# Mutating a minibinder against a DUF35 domain protein

Target, a DUF35 domain-containing protein from a Rhodobiaceae bacterium: MDILQVYKCVKCSKETFPQKLICNNCGSIDFIMINSEHAIVEETSIIRHMLGSKDWKPRKIGSVRTNKGVLLTVGLSDEIVSGDKIILFQKDGAILGRKE

Starting binder, 69 residues: HNFFDSLSPKEKKVFRKLYRRFIKRFGIDPEDFENIIKLFRRLIDEEDDDESVLQQFASAFKFFFNDSQ

This is the structural model for those sequences.
């Protein structure tokens, strides 16, 4: 299953990513992992060049915000623009978004 | 003046760590790094933990090189 998981504080329910040692809202050290699938794209950028890579394909990244306010920077498919609703998932350690 | 000089001390601290850990190793074009910094500025300013920002960058960085499937 590739759905993105974030960390939810068991005491105050604040969601964070990545895992924290101490909840920055209430000071608890106890978290559970939960699915966090939906986000809205805020800003995007395209990385057009990578030094040392002759076969670099331009790739889009963007800042996105989940329903509970978790801010993430993720890889995006080329058609996605600011304001789009997306589905978050993980693939081979990368966090990605696809259009809903 | 250049974009780096416009950054806050907190932002500069995080970006110096990003440069050492990732940019120097993988050779990201400075112009592309500047665009990446612009996207990460909000995250850097919202996070109280530099390592959380670096971990998010590492995840995004795998996207750049992880093109299987």
């Amino acid at each position: 299953m590739d759905i993105l998981q974030v960390y939810k504080c068991v005491k105050c329910s604040k969601e964070t990513f990545p895992q924290k040692l101490i909840c920055n809202n209430c000071g608890s050290i106890d978290f559970i992992m939960i699915n966090s699938e939906h986000a809205i794209v805020e800003e995007t950028s395209i990385i057009r060049h990578m030094l040392g890579s002759k076969d670099w394909k331009p790739r889009k990244i963007g800042s996105v915000r989940t329903n509970k306010g978790v801010l993430l920077t993720v890889g995006l498919s080329d058609e996605i623009v600011s304001g789009d609703k997306i589905i978050l998932f993980q693939k081979d350690g990368a966090i990605l978004g696809r259009k809903e | 003046h250049n974009f780096f000089d416009s950054l806050s001390p907190k932002e500069k601290k995080v970006f110096r760590k990003l440069y050492r850990r990732f940019i120097k190793r993988f050779g990201i074009d400075p112009e592309d790094f500047e665009n990446i910094i612009k996207l990460f500025r909000r995250l850097i300013d919202e996070e109280d933990d530099d390592e959380s920002v670096l971990q998010q960058f590492a995840s995004a960085f795998k996207f750049f090189f992880n093109d299987s499937q």

The target site consisted mainly of strands, including Glu42–Ile47, Arg59–Ser63 and Leu71–Leu76, flanked by loops bearing Phe17, Lys20 and Met50. The binder faced it with its second and third helices and adjoining loops.

All structures and binding effects were predicted computationally, not measured. Each step mutated the incumbent, the best design so far. Mutated residues belong to the binder, and the partners they touch belong to the target.

## Step 1

The mutations were p.Ile28Leu + p.Ser52Arg. Ile28 had rested on target Met50, while Ser52 touched Pro18 and hydrogen-bonded to Lys20.

The pair left the predicted hold on the target about as it was, and the incumbent stayed. Leu28 kept the Met50 contact. Arg52 hydrogen-bonded to target Thr16 and the Phe17–Gln19 backbone, but placing a positive charge beside Lys20 may have offset that gain.

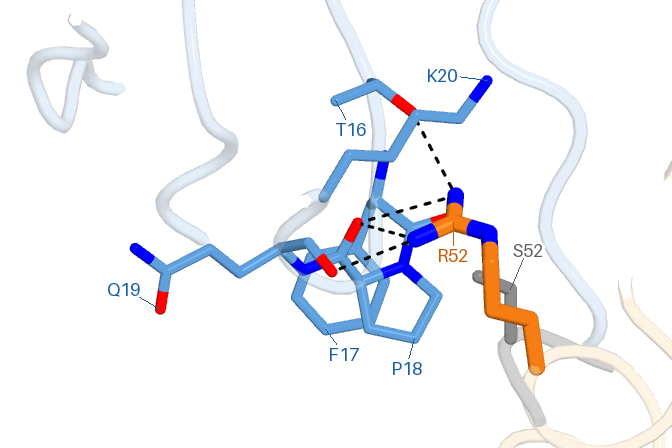
The p.Ser52Arg site near target Thr16–Lys20, with the old side chain gray, the new one orange and target residues blue. Each close-up shows one of several predicted models, with close polar atoms joined by dashes; the text goes by what most predictions agree on, which may be fewer bonds.

## Step 2

The mutation p.Ala60Leu enlarged a third-helix residue that had no steady target contact.

The binder bearing it was predicted to outperform the incumbent and replaced it. Leu60 packed against target Ile61 and Val74, and binder Asn66 gained a backbone hydrogen bond with Arg59. Leucine probably filled hydrophobic space that alanine's methyl group could not reach.

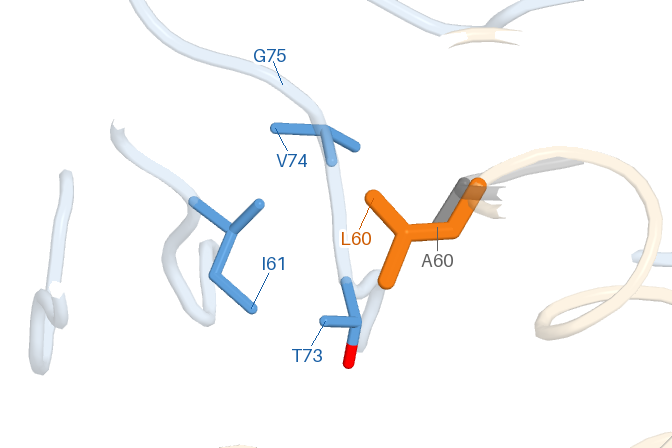
The p.Ala60Leu site with target Ile61, Thr73, Val74 and Gly75.

## Step 3

This step combined p.Asp29Thr + p.Leu39Met + p.Arg42Lys + p.Leu43His. Asp29 had grazed target His49 and Leu51, and Leu39 lay on Glu43, Ser45 and Ile61. Arg42 formed a salt bridge with target Glu42 near Arg65 and, like Leu43, touched Leu71.

Predicted binding was on par with the incumbent, which remained. Thr29 settled on target His49, Met39 spread farther across the strands, Lys42 paired with Glu42 and Glu43, and His43 hydrogen-bonded to Thr73. Binder Gln56, however, lost contacts with Phe17 and Thr73, so gains and losses may have cancelled.

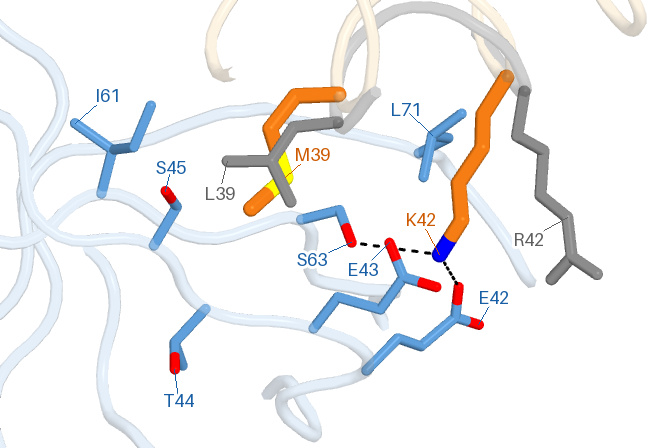
The p.Leu39Met + p.Arg42Lys sites with target Glu42–Ser45, Ile61, Ser63 and Leu71.

## Step 4

Next came p.Asp49Phe + p.Ser52Val + p.Phe63Asp + p.Phe64Leu. Asp49 had skimmed target Lys20, and Ser52 touched Pro18 and Lys20. Phe63 lay against Arg59, Ile61, Gly75 and Leu96, and Phe64 against Ile47, Met50 and Trp56.

With these mutations, predicted binding appeared diminished, and they were dropped. Phe49 and Val52 both leaned on target Lys20, but Asp63 lost Ile61 and Gly75, and Leu64 lost Ile47 and Met50. Replacing a ring with a carboxylate on a largely nonpolar surface was a plausible cost, though not an isolated one.

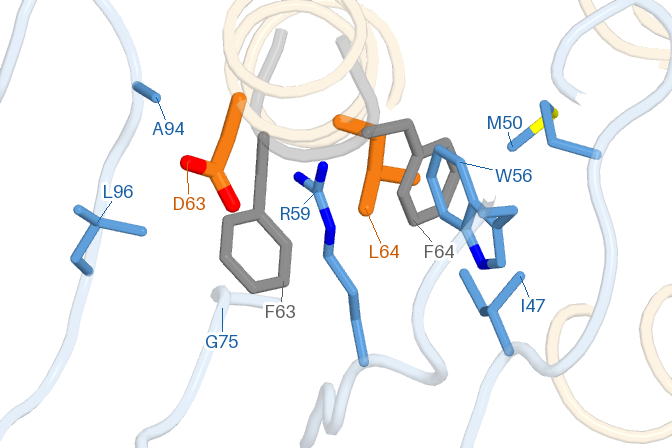
The p.Phe63Asp + p.Phe64Leu sites with target Ile47, Met50, Trp56, Arg59, Gly75 and Leu96.

## Step 5

In p.Leu39Val + p.Phe63Tyr, the leucine had touched target Glu43, Ser45 and Ile61, and the phenylalanine Arg59, Ile61, Gly75 and Leu96.

This binder was a stronger predicted hit and became the incumbent. Tyr63 preserved the ring's packing and added hydrogen bonds to the backbone of target Lys60 and Leu76. Val39 also reached Thr44, Gly62 and Thr73, and binder Asn35 bonded to Ser45 and Ile46. A hydroxyl satisfying backbone groups and a closer-seated second helix could each have helped.

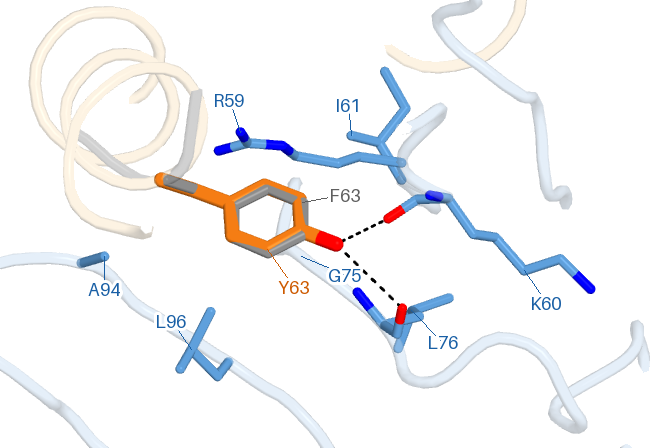
The p.Phe63Tyr site with target Arg59–Ile61, Gly75, Leu76 and Leu96.

## Step 6

The mutations were p.Asp32His + p.Arg42Val + p.Gln55Met + p.Tyr63Glu. Asp32 had touched target Ile47 and bonded to the Arg48 and His49 backbone. Arg42 paired with Glu42, Gln55 rested on Pro18, and Tyr63 occupied the patch around Ile61 and Leu96.

With this set included, the binder was expected to fall far below the incumbent, which stayed. No reliable bound structure emerged, so new contacts could not be read. Losing the ring, the aspartate's hydrogen bonds or the salt bridge might each have contributed.

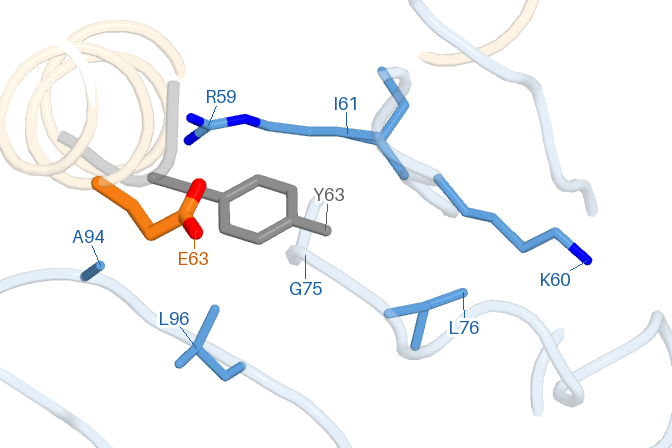
The p.Tyr63Glu site with target Arg59–Ile61, Gly75, Leu76 and Leu96.

## Step 7

This step introduced p.Asp32Ser + p.Asp49Asn + p.Gln56Glu + p.Tyr63Lys. Asp32 and Tyr63 held the contacts just described, and Asp49 brushed target Lys20. Gln56 packed on Phe17 and Leu72 and bonded to the backbone of Phe17, Leu71 and Thr73.

The set left the predicted hold far looser and was discarded. Again the binder could not be placed with confidence. Charges of either sign at position 63 had now accompanied losses, suggesting a need for the ring, although both severe cases also removed Asp32.

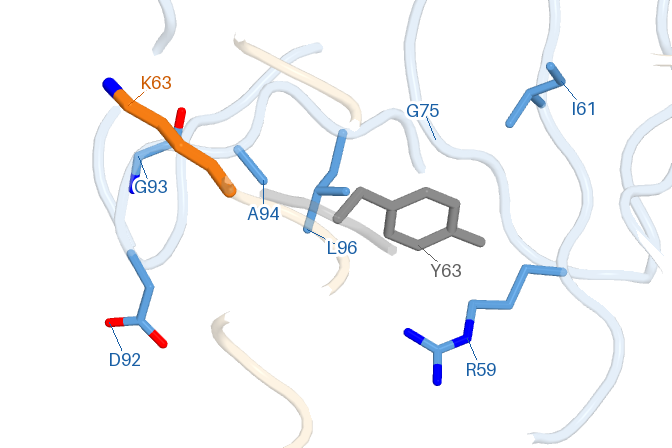
The p.Tyr63Lys variant laid onto the earlier design's pose, with target Arg59, Ile61, Gly75 and Leu96.

## Step 8

The mutation p.Glu47Ala removed a loop side chain that had formed a salt bridge with target Lys20.

The binder bearing it performed like the incumbent in the prediction and was not adopted. Ala47 made no lasting contact, but binder Asp48 took over the bridge and engaged target Asn24. The neighbouring acid apparently made Glu47 dispensable.

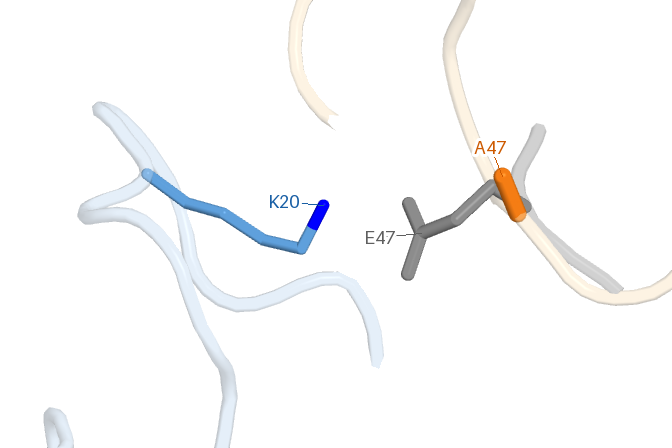
The p.Glu47Ala site with target Lys20.

## Step 9

The mutations were p.Phe40Ser + p.Ser59Met + p.Phe64Leu + p.Asp67Phe. Phe40 had rested on target Thr73, Ser59 on Ile95, and Phe64 on Ile47, Met50, Trp56 and Ile61. Asp67 only grazed Arg59.

Binding was predicted to be tighter, making this variant the incumbent. Ser40 hydrogen-bonded to target Thr73, and Met59 extended across Phe17, Ala94 and Ile95. Leu64 retained Ile47 and Trp56, while Phe67 bonded to Arg59 through its backbone. Methionine's added nonpolar coverage may have helped, but the credit belonged to the set. It also showed that Leu64, present in step 4, could be accommodated.

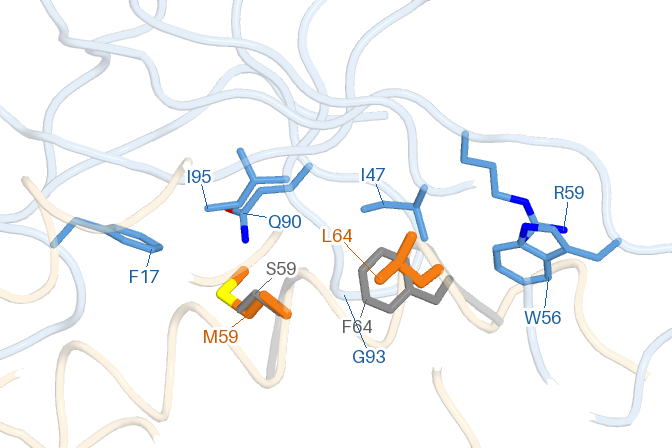
The p.Phe64Leu + p.Ser59Met sites with target Phe17, Ile47, Trp56, Arg59 and Ile95.

## Step 10

In p.Phe22Tyr + p.Lys62Thr, the first-helix phenylalanine had no steady target contact, and the lysine touched Gly93.

In their presence, predicted binding appeared essentially unaffected, and the incumbent stood. Tyr22 remained off the interface and Thr62 still touched target Gly93, suggesting that this peripheral contact needed neither length nor charge.

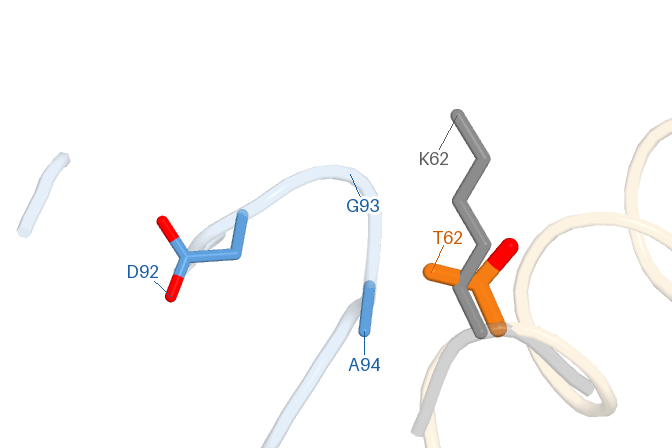
The p.Lys62Thr site with target Asp92, Gly93 and Ala94.

## Step 11

The mutation p.Leu64Gln replaced a residue that had packed against target Ile47 and Trp56 with one of similar size.

The result was a weaker predicted hit, so leucine was retained. Gln64 left both partners, instead touching target Ala94 and Leu96 and bonding to the Gly75 and Ile95 backbone. Those hydrogen bonds probably did not repay the lost hydrophobic packing and the cost of stripping water from an amide.

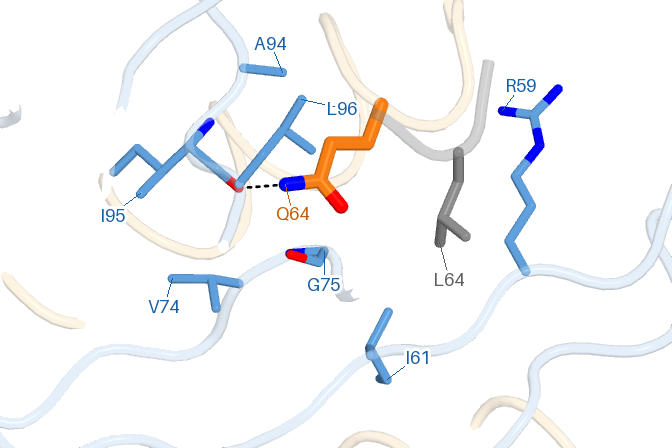
The p.Leu64Gln site with target Arg59, Gly75 and Ala94–Leu96.

## Step 12

Next came p.Arg42Leu + p.Glu47Lys + p.Asp48Glu + p.Lys62Phe. Arg42 and Glu47 had formed salt bridges with target Glu42 and Lys20, respectively. Asp48 bonded to Asn24, and Lys62 touched Gly93.

Carrying these, the binder was expected to underperform the incumbent, which was kept. Leu42 scarcely reached the target, Lys47 bonded to the Phe17 backbone, Glu48 kept Asn24, and Phe62 added Asp92. Both bridges vanished and, unlike in step 8, no acid took over at Lys20, which may explain the decline.

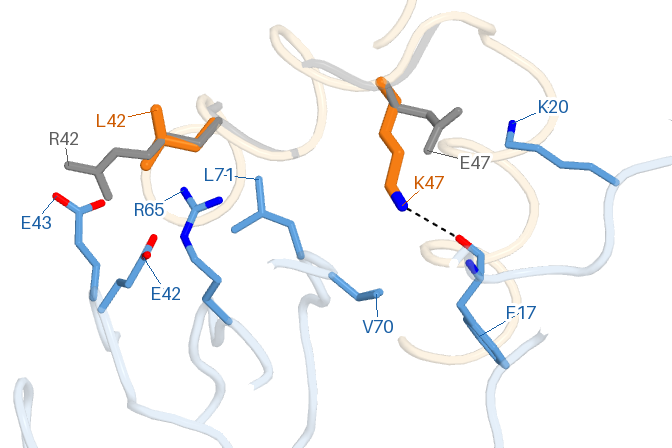
The p.Arg42Leu + p.Glu47Lys sites with target Phe17, Lys20, Glu42, Arg65 and Leu71.

## Step 13

The mutations were p.Gln56Leu + p.Phe65Asp. Gln56 had packed on target Phe17 and Leu72 and bonded to the Leu71 and Thr73 backbone, while Phe65 touched Met50.

They left the predicted hold much the same and were not carried forward. Leu56 exchanged the hydrogen bonds for added packing on target Pro18. Asp65 left Met50, which binder Phe26 then contacted. Nonpolar contacts seemingly compensated at both places.

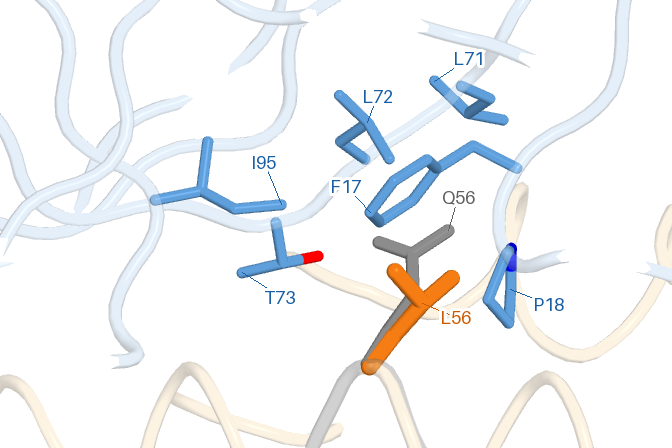
The p.Gln56Leu site with target Phe17, Pro18 and Leu71–Thr73.

## Step 14

This step combined p.Asp29Glu + p.Leu43Ile + p.Glu47Ala + p.Asn66Val. Asp29 had touched target His49, Leu43 lay on Leu71, Glu47 paired with Lys20, and Asn66 brushed Arg59.

The binder bearing them was predicted to bind far worse, so the incumbent remained. Glu29 shifted to target Leu51 and Ile43 added Leu72 and Thr73, while Ala47 and Val66 had no steady partners. Binder Val39 lost its backbone bond with Ser63. Isoleucine's branching might have disturbed the second helix's fit, but the contacts did not explain so large a drop.

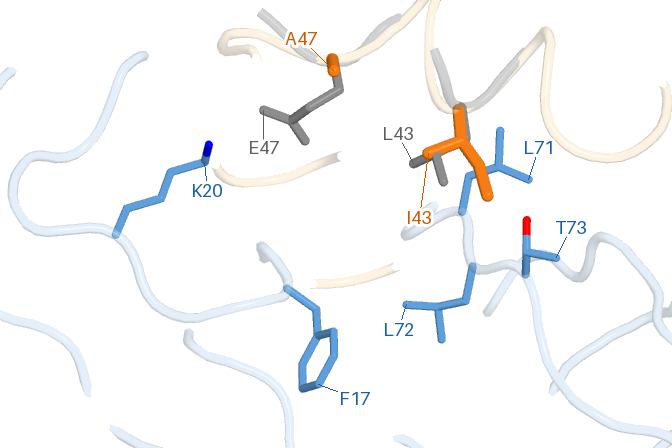
The p.Leu43Ile + p.Glu47Ala sites with target Phe17, Lys20 and Leu71–Thr73.

## Step 15

In p.Leu43Asp + p.Phe67His, the leucine had packed on target Leu71, and the phenylalanine's backbone bonded to Arg59.

Predicted binding was far looser, and neither mutation was kept. Asp43 hydrogen-bonded to target Thr73, and His67 still engaged Arg59, but the salt bridges from binder Glu46 to Arg65 and Glu47 to Lys20 disappeared. Pressing a carboxylate against target Leu71 and Leu72 was probably costly, though it was not tested alone.

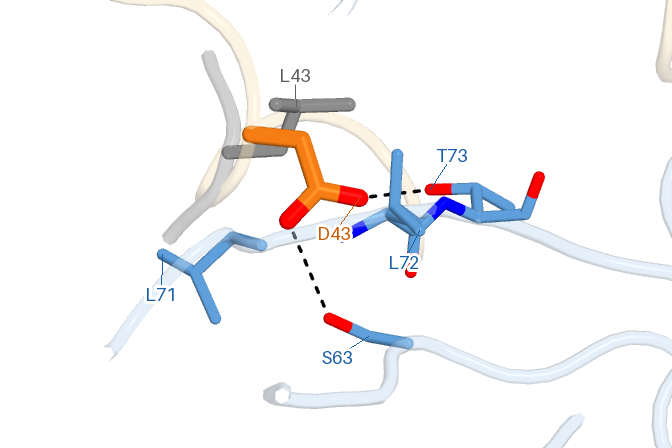
The p.Leu43Asp site with target Ser63 and Leu71–Thr73.

## Step 16

The mutation p.Phe26Tyr added a hydroxyl to a first-helix residue that had only skimmed target Met50 and Leu51.

In its presence, predicted binding appeared about unchanged, and the incumbent stayed. Tyr26 made no steady contact, so there was presumably little to gain or lose.

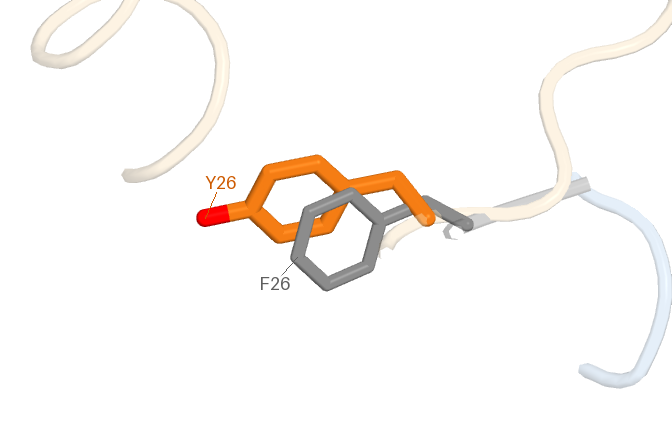
The p.Phe26Tyr site, with no target residue close enough to be drawn.

## Step 17

The mutations were p.Phe26Ile + p.Asn35Gln + p.Leu43His + p.Glu47Phe. Phe26 had grazed target Met50 and Leu51, and Asn35 brushed Ser45. Leu43 rested on Leu71, and Glu47 paired with Lys20.

This binder was a far weaker predicted hit and was set aside. Ile26 stayed marginal, Gln35 bonded to target Ser45, His43 bonded to Leu72 and Thr73, and Phe47 abandoned Lys20 for Leu71. Because His43 had been tolerated in step 3, histidine alone was an insufficient explanation; crowding with Phe47 around Leu71 was one possibility.

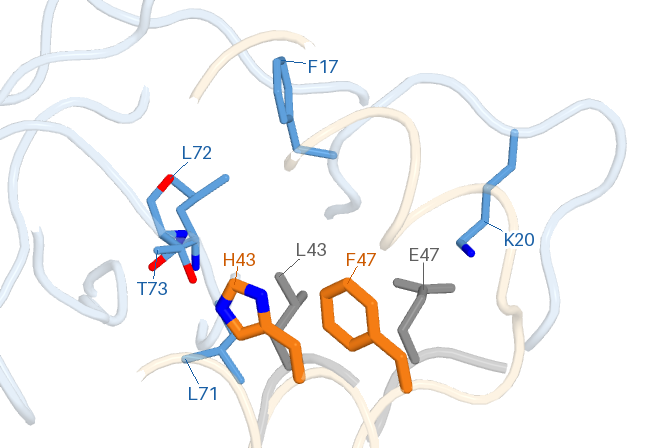
The p.Leu43His + p.Glu47Phe sites with target Phe17, Lys20 and Leu71–Thr73.

## The resulting design

The best design was that of step 9: HNFFDSLSPKEKKVFRKLYRRFIKRFGIDPEDFENIIKVSRRLIDEEDDDESVLQQFAMLFKYLFNFSQ

It carried p.Leu39Val + p.Phe40Ser + p.Ser59Met + p.Ala60Leu + p.Phe63Tyr + p.Phe64Leu + p.Asp67Phe. Its interface was modelled with confidence, and its predicted binding far exceeded that of the starting binder.

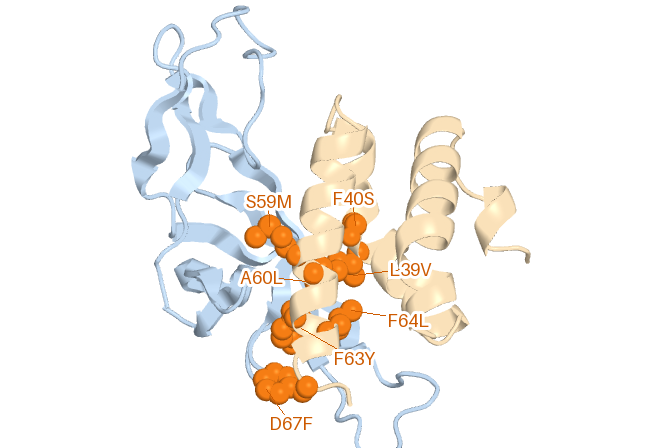
The final complex, with the target pale blue, the binder pale orange and side chains differing from the start as orange spheres.

## What the target wanted

The predictions favored a hydrophobic face on the binder's third helix: Leu60 against target Ile61 and Val74, and a nonpolar residue at 64 against Ile47 and Trp56. Single mutations supported both. Combined mutations supported an aromatic residue at 63, with tyrosine also reaching the target backbone, and Met59 over Phe17 and Ile95.

On the second helix, the favored design placed compact Val39 and Ser40 against the strands, Leu43 on target Leu71, and Asp32 by the Arg48–His49 backbone. Complementary charges lined the edge: a basic residue at binder position 42 for target Glu42, Glu46 for Arg65, and an acid at 47 or 48 for Lys20. Binder positions 22, 26, 52, 56, 62 and 65 tolerated some change.

The predictions disfavored glutamine at 64 and, with less certainty, charge at 63, aspartate at 43 and loss of the edge salt bridges. Extra hydrogen bonds were a poor guide when they came at the expense of hydrophobic packing.